# Nanobody design against a protein-tyrosine-phosphatase

The target was a protein-tyrosine-phosphatase from Euteleostomi, possibly a single domain of it.

Target sequence: MLQLCKITDALLIGNARSACSDELIGREGVTLCVNVSKQQPFPSARVGTLRVPVYDDPNENLYKYFDRCADAVQDEAGRGGRTVVYCKNGRSRSATVCVAYLMKHRSLSLTDAFQEGGTVVQ

Starting nanobody, numbered sequentially along the chain: QVQLVESGGGLVQPGGSLRLSCAASGFTISEYIMGWYRQAPGKQRELVARFISEKYANYADSVKGRFTISGDNAKNTVYLQMNSLKPEDTAVYYCNAIRYLRGDGYTYYRYWGQGTQVTVSS

Computed backbone of the complex, before any changes:
């Protein structure tokens, strides 16, 4: 089943198959795609793109991308847009980036951000 | 020279209809994310409708089912059909265009029209 899960009014999380559905992207009003993968595609729609080129590997260092991704999500929300963050399966990599955003821009503790970002990942 | 020119605003009774137009010049609307925003006195500017493609649109909850965004690429014009108007719809309505560049998540062209007044009252 294709779906994008809501983290905030302006932030969604999903897998690559769902994020590359032009129908779903359009219906959800996505304007920016943050792609946390080396090889997964972007949708063909005319949305903003940002690639975070990491493997699905627990040893990958995502810390160096957190500020850029979190700020991109916040800036997009500030201009009335909506961002989807995704990786191949929509689980650890994309959830980790969403947690970083929640901690930086929603002032959540690690525990609370993990519950919001982690509990919507499938 | 890029320009967005809104028209079609005016005074209308509750329950009435208006069709707003946004004529674009200096760029092709099919290359941009086109949208309508509104600002009532004393309030923040808010999204009304935006479409990523001609087929898929996103709407504010307060206007779903009553407003329809559409585009005519041959006339390079975007429309907002507004039905079942309510006093709460009173605002200046602005056309917006944004096109992302470079795949970096924050490099973009963005343009606003000058606005057209819609007033809904008895």
């Amino acid at each position: 089943m294709l779906q994008l899960c809501k983290i905030t009014d302006a932030l969604l999380i999903g897998n690559a198959r769902s994020a590359c559905s032009d129908e779903l992207i359009g219906r959800e009003g996505v304007t920016l795609c943050v792609n946390v993968s080396k090889q997964q595609p972007f949708p063909s729609a005319r949305v903003g793109t940002l690639r975070v080129p990491v493997y699905d590997d627990p040893n990958e260092n995502l810390y160096k991308y957190f500020d850029r991704c979190a700020d991109a999500v916040q800036d997009e929300a500030g201009r009335g847009g909506r961002t989807v963050v995704y990786c191949k399966n929509g689980r650890s990599r994309s959830a980790t980036v969403c947690v970083a955003y929640l901690m930086k821009h929603r002032s959540l503790s690690l525990t609370d951000a993990f519950q919001e970002g982690g509990t919507v990942v499938q | 020279q890029v320009q967005l020119v809104e028209s079609g605003g005016g005074l209308v009774q509750p329950g009435g209809s208006l069709r707003l137009s946004c004529a674009a010049s200096g760029f092709t609307i099919s290359e941009y994310i086109m949208g309508w925003y509104r600002q009532a006195p004393g309030k923040q500017r808010e999204l009304v409708a935006r479409f990523i493609s001609e087929k898929y649109a996103n709407y504010a909850d307060s206007v779903k089912g009553r407003f329809t965004i559409s585009g005519d690429n041959a006339k390079n014009t975007v429309y907002l059909q507004m039905n079942s108007l309510k006093p709460e719809d009173t605002a200046v309505y602005y056309c917006n265009a944004i096109r992302y560049l470079r795949g970096d998540g924050y490099t973009y062209y963005r343009y606003w029209g000058q606005g057209t007044q819609v007033t809904v009252s008895s």

All structures and outcomes here were computed, and none was measured in an experiment.

## 1. Arg50Asn

Arg50Asn, in the binder's CDR2, reduced predicted binding. The arginine had hydrogen-bonded to the backbone of target Gly29 and Gly80 and rested against Thr31, whereas the variant could not be placed reliably. Asparagine was probably too short to span those loops.

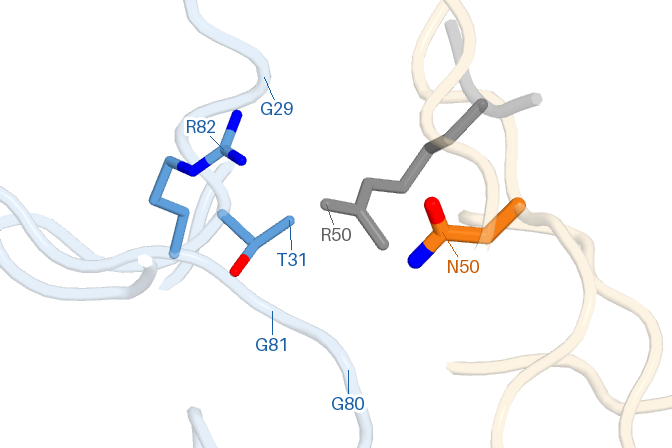
Arg50Asn near target Gly29, Thr31 and Gly80, with the old side chain gray, the new one orange and target residues blue. Dashes in these pictures mark polar contacts in a single prediction; only those that persist from model to model count as bonds in the text.

## 2. Ile52Arg

The CDR2 mutation Ile52Arg gave a poorer predicted binder. Isoleucine had lain against target Gly26, in a helix, and with arginine no convincing complex emerged. A long, positive side chain may have suited this spot badly, with target Arg46 nearby.

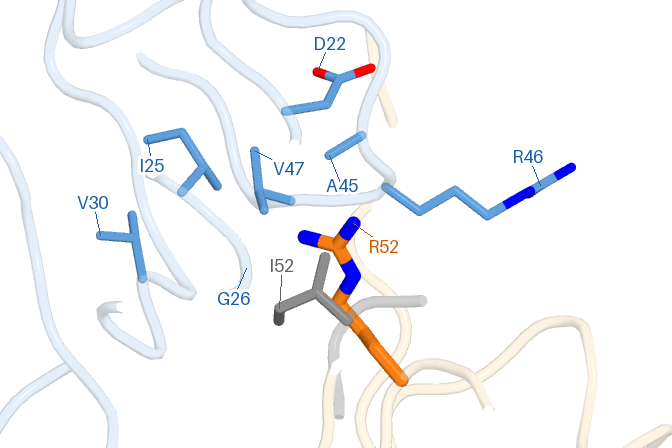
Ile52Arg with target Gly26, Arg46 and Val47.

## 3. Phe51Trp

With Phe51Trp, also in CDR2, predicted binding fell. The phenylalanine had made no consistent target contact, so the contacts did not explain why the variant's placement became uncertain. The larger ring may have disturbed the nanobody's own packing.

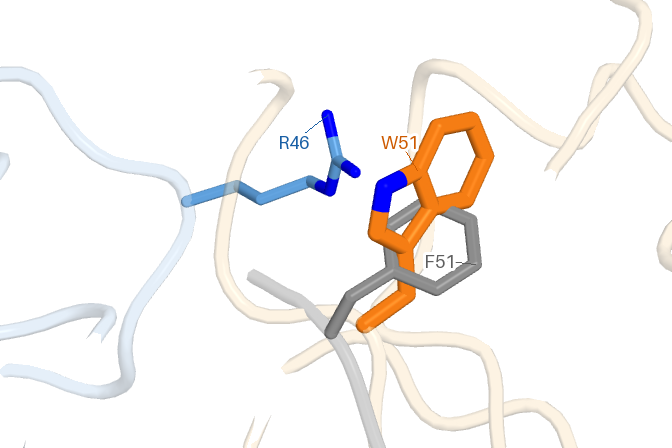
Phe51Trp near target Arg46, with the variant overlaid on the template's pose.

## 4. Arg110Gly

Arg110Gly, in CDR3, greatly improved predicted binding, and the variant became the template. The arginine had sat close to target Arg79, so removing it probably relieved repulsion between like charges. Glycine made no lasting contact, but the nanobody shifted position.

Binder Arg50 exchanged its bonds to target Gly29 and Gly80 for a salt bridge with Glu76 and a hydrogen bond to the Arg79 backbone. Binder Asp104 gained backbone pairing with target Arg51, while binder Ile52 left target Gly26.

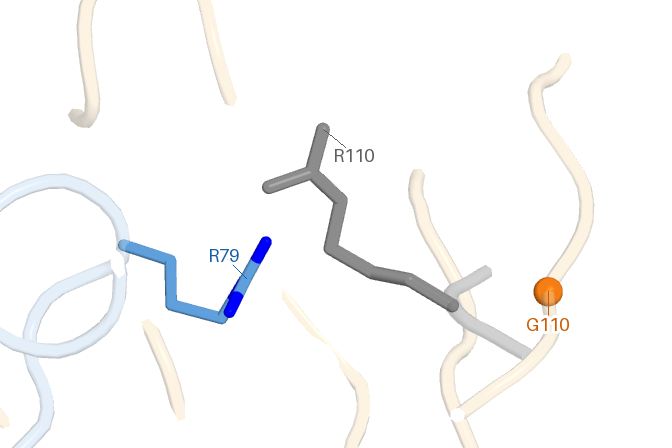
Arg110Gly beside target Arg79.

## 5. Asp104Glu

Predicted binding was essentially unchanged by Asp104Glu in CDR3, so the template kept aspartate. Both acids lay against target Arg51, formed a salt bridge with it and paired with its backbone. Glutamate also reached target Phe42, to no evident benefit, suggesting that either chain length served.

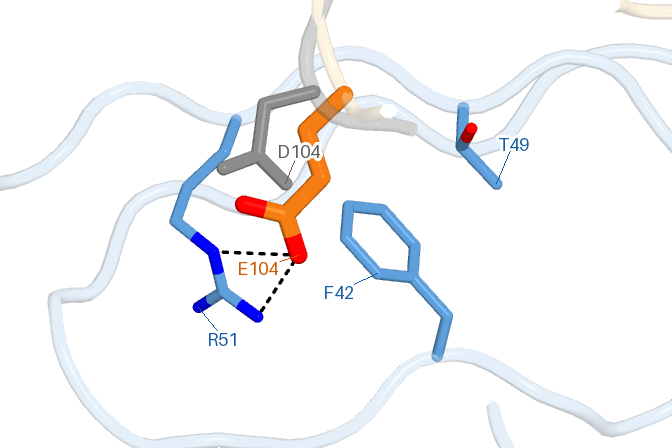
Asp104Glu with target Phe42, Thr49 and Arg51.

## 6. Ser30Leu, Tyr100Gln and Asp104Leu

Combining Ser30Leu in CDR1 with Tyr100Gln and Asp104Leu in CDR3 made a much poorer predicted binder. In the template, Ser30 had bonded through its backbone to target Arg46. Tyr100 had covered target Val47 and Gly48 and hydrogen-bonded to Glu76, and Asp104 had held the salt bridge with target Arg51.

The variant had no dependable binding mode. Losing the ring or the charge could have mattered, but the mutations' effects could not be separated.

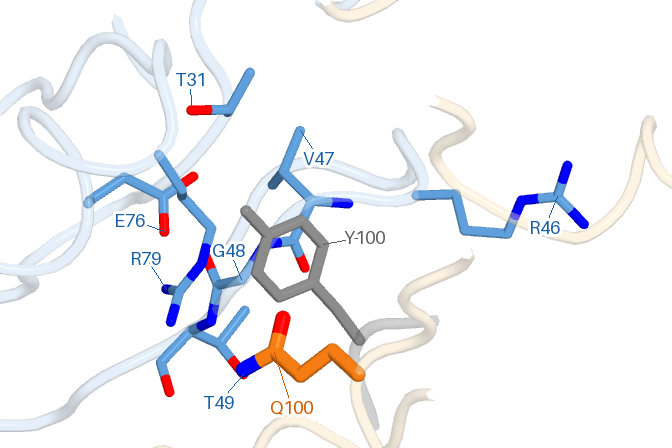
Tyr100Gln near target Val47, Gly48 and Glu76, with the variant overlaid on the template's pose.

## 7. Ile29Ser, Ile52Leu and Gly110Asp

Together, Ile29Ser in CDR1, Ile52Leu in CDR2 and Gly110Asp in CDR3 improved predicted binding, and all were carried into the new template. Binder positions 29 and 110 had no regular target contact before or after. Ile52 had touched target Gly29 and Thr31, while Leu52 kept the Gly29 contact and added a backbone hydrogen bond to Arg46.

Elsewhere, binder Ile33 settled against target Arg46 and framework Tyr37 against target Arg79, although binder Arg50 lost its bond to the Arg79 backbone. A better CDR2 fit or a more favorable charge near Arg79 might have helped, but no mutation could be credited individually.

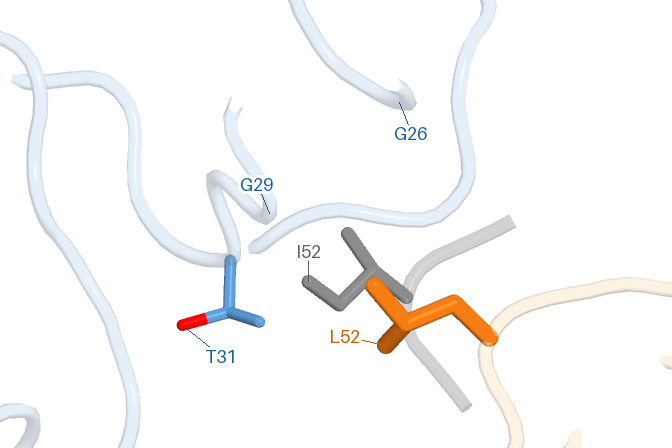
Ile52Leu with target Gly26, Gly29 and Thr31, with the old binder overlaid on the new pose.

## 8. Tyr106Val

Tyr106Val, in CDR3, sharply reduced predicted binding. The tyrosine had fitted between the target's strands and a helix, against Leu32, Leu50 and Ala72. It had also paired with the backbone of target Thr49 and hydrogen-bonded to Asp75, Glu76 and Arg79.

Valine retained only the Leu32 contact, and binder Asp104 lost its backbone pairing with target Arg51. The small side chain apparently could neither fill the site nor reach its polar rim.

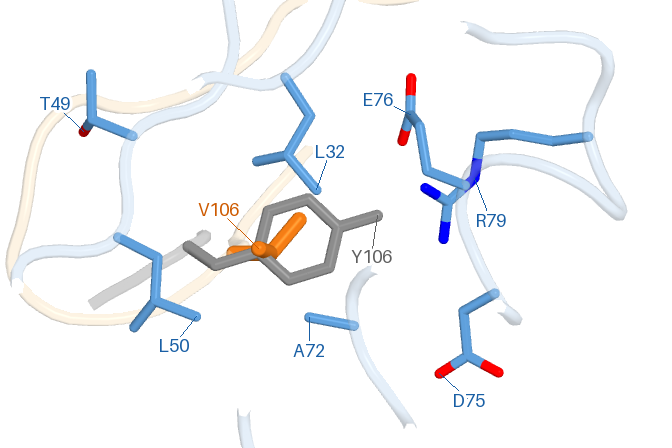
Tyr106Val among target Leu32, Leu50, Ala72, Asp75, Glu76 and Arg79.

## 9. Tyr56Phe

Tyr56Phe, in CDR2, left predicted binding about level and was not retained. Both rings lay on target Gly26 and Arg27, and phenylalanine also touched Glu23. The hydroxyl seemed dispensable on this helix surface.

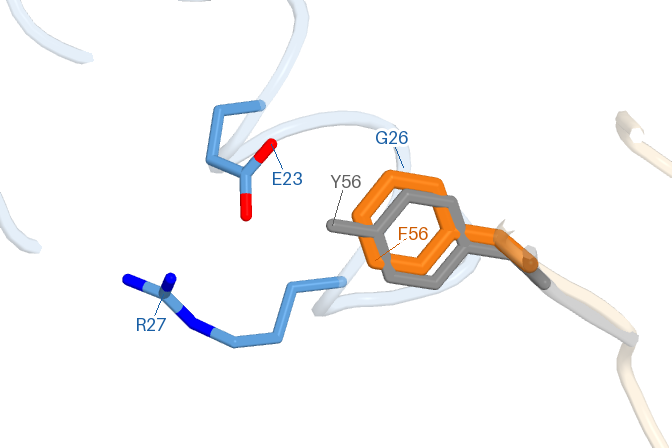
Tyr56Phe against target Glu23, Gly26 and Arg27.

## 10. Ser30Asp, Asp104Gly and Tyr106Ser

Predicted binding dropped steeply with Ser30Asp in CDR1 plus Asp104Gly and Tyr106Ser in CDR3. The original residues had engaged target Arg46, Arg51 and the site around Leu32 and Leu50, respectively, and the variant found no credible placement. Given the valine result, shrinking Tyr106 was a likely contributor, though the other mutations may have shared responsibility.

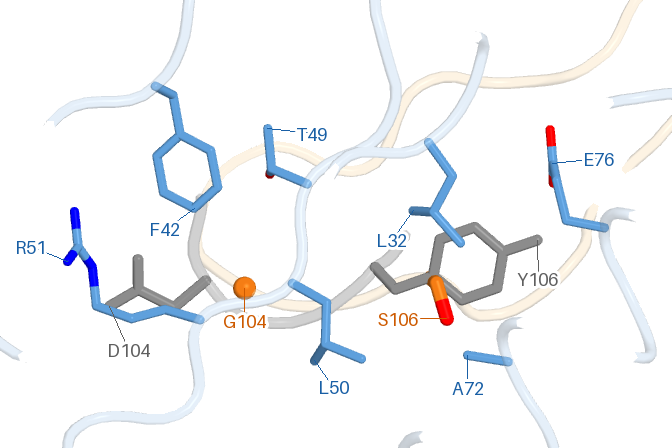
Tyr106Ser and Asp104Gly with target Leu32, Leu50, Arg51 and Glu76.

## 11. Gly103Pro

The CDR3 variant Gly103Pro was a far poorer predicted binder. Glycine's backbone had hydrogen-bonded to target Thr49, whereas proline made no stable contact. Binder Gly105 gained backbone pairing with Thr49, but binder Arg102 lost its bond to target Pro43, and binder Ile33 and Leu52 lost their contacts with target Arg46. These wider changes suggested that proline's rigid ring had forced the loop into a less suitable shape.

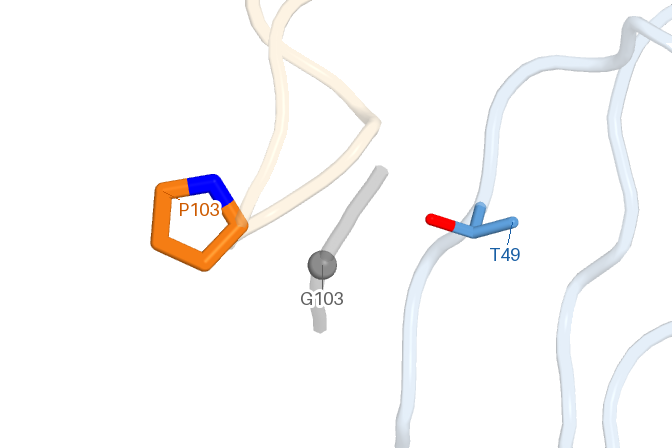
Gly103Pro beside target Thr49.

## 12. Tyr106His

Tyr106His reduced predicted binding by a wide margin. Histidine touched target Leu32, Ala72 and Asp75 and kept the hydrogen bond to Glu76. It lacked tyrosine's contact with target Leu50, backbone pairing with Thr49 and bonds to Asp75 and Arg79. The shorter ring probably could not engage strand and helix as fully.

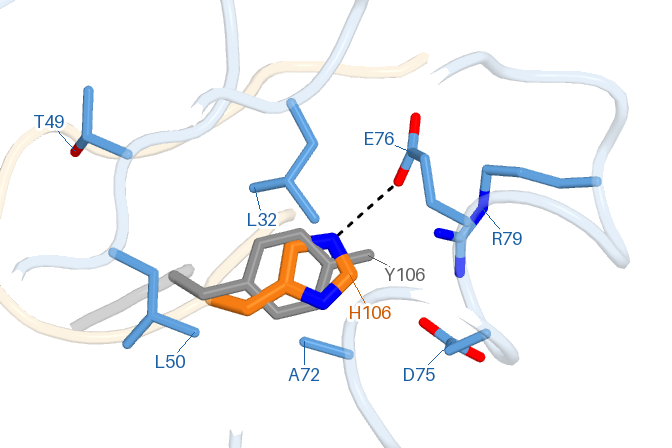
Tyr106His among target Leu32, Leu50, Asp75, Glu76 and Arg79.

## 13. Tyr106Trp

Tyr106Trp yielded a much poorer predicted binder. Tryptophan preserved the packing against target Leu32, Leu50 and Ala72 and the backbone pairing with Thr49. However, the hydrogen bonds to target Asp75, Glu76 and Arg79 disappeared, as did the bond from binder Tyr108 to Asp75. Aromatic bulk thus seemed insufficient without tyrosine's shape and hydroxyl.

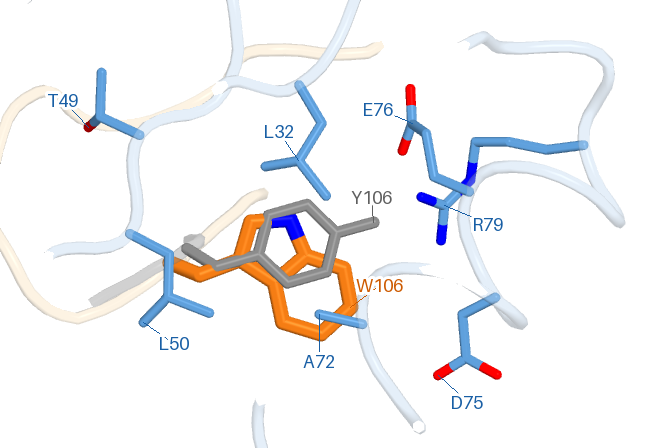
Tyr106Trp among target Leu32, Leu50, Ala72, Asp75, Glu76 and Arg79.

## 14. Tyr32Arg, Arg50Lys and Gly103Asp

A variant carrying Tyr32Arg in CDR1, Arg50Lys in CDR2 and Gly103Asp in CDR3 showed greatly reduced predicted binding. Tyr32 had only grazed target Arg46, Arg50 had formed the salt bridge with target Glu76, and Gly103 had bonded to target Thr49. No trustworthy complex was obtained. Repulsion from Arg46 or an altered salt bridge was conceivable, but this variant alone could not identify the cause.

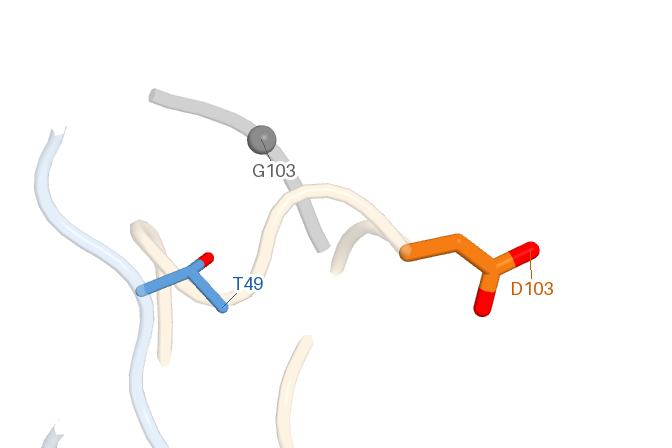
Gly103Asp near target Thr49, with the variant overlaid on the template's pose.

## 15. Gly103Asp

On its own, Gly103Asp improved predicted binding, and this variant became the template. Aspartate only brushed target Thr49, giving up glycine's hydrogen bond. Its neighbors took over: binder Arg102 lay against Thr49, while binder Asp104 bonded to it through its backbone and reached target Phe42.

The gain therefore seemed to come from a better-seated loop. It also implied that the previous variant's loss arose from Tyr32Arg, Arg50Lys or the combination of mutations.

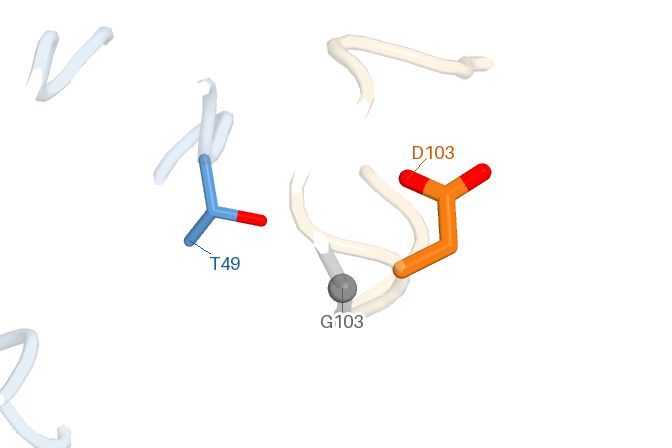
Gly103Asp beside target Thr49.

## 16. Tyr109Asp

Tyr109Asp, in CDR3, made no appreciable difference to predicted binding, and the template stood. Neither residue contacted the target consistently, which probably explained why such a large chemical change was tolerated.

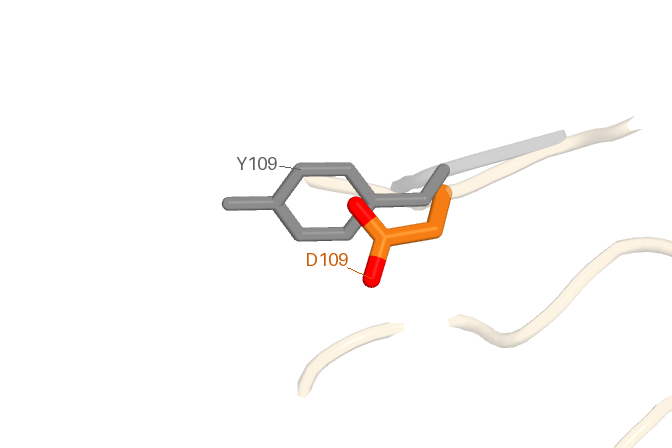
Tyr109Asp, with no target residue close enough to be drawn.

## Final design and what the predictions favored

The best design was the variant from section 15, which differed from the start by Ile29Ser, Ile52Leu, Gly103Asp and Arg110Asp. It was a far better predicted binder than the starting nanobody, and its interface was modelled with confidence.

Final sequence: QVQLVESGGGLVQPGGSLRLSCAASGFTSSEYIMGWYRQAPGKQRELVARFLSEKYANYADSVKGRFTISGDNAKNTVYLQMNSLKPEDTAVYYCNAIRYLRDDGYTYYDYWGQGTQVTVSS

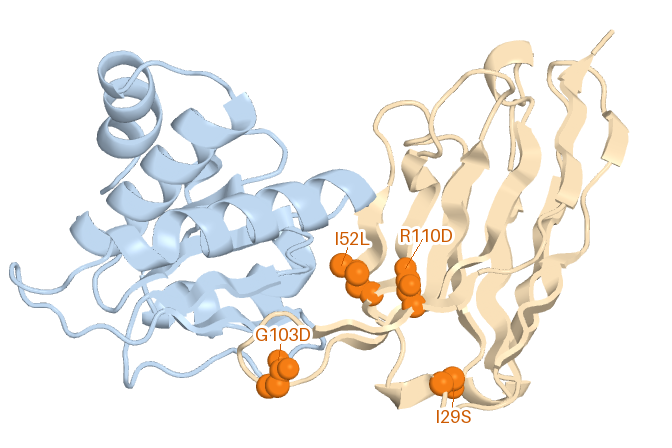
The final complex, with the target pale blue, the binder pale orange and side chains that differ from the start shown as orange spheres.

The predictions most clearly favored tyrosine at binder position 106, with its ring against target Leu32, Leu50 and Ala72 and its hydroxyl among Asp75, Glu76 and Arg79. Valine, histidine and tryptophan all fell well short. Around it, CDR3 paired with the target strand at Thr49 and Arg51. Either acid at binder position 104 supplied the salt bridge to Arg51, and position 103 did best with aspartate. Binder Tyr100 and Tyr108 added hydrogen bonds to the target helix, though neither was varied alone.

In CDR2, the predictions favored keeping Arg50, which ended up paired with target Glu76. The better designs had an aliphatic residue at position 52, and either tyrosine or phenylalanine worked at 56. The CDR1 backbone at Ser30 and Tyr32 held target Arg46.

The predictions argued against arginine at binder position 110, near target Arg79, where glycine or aspartate served instead. They also disfavored proline at binder position 103, asparagine at 50, tryptophan at 51 and arginine at 52.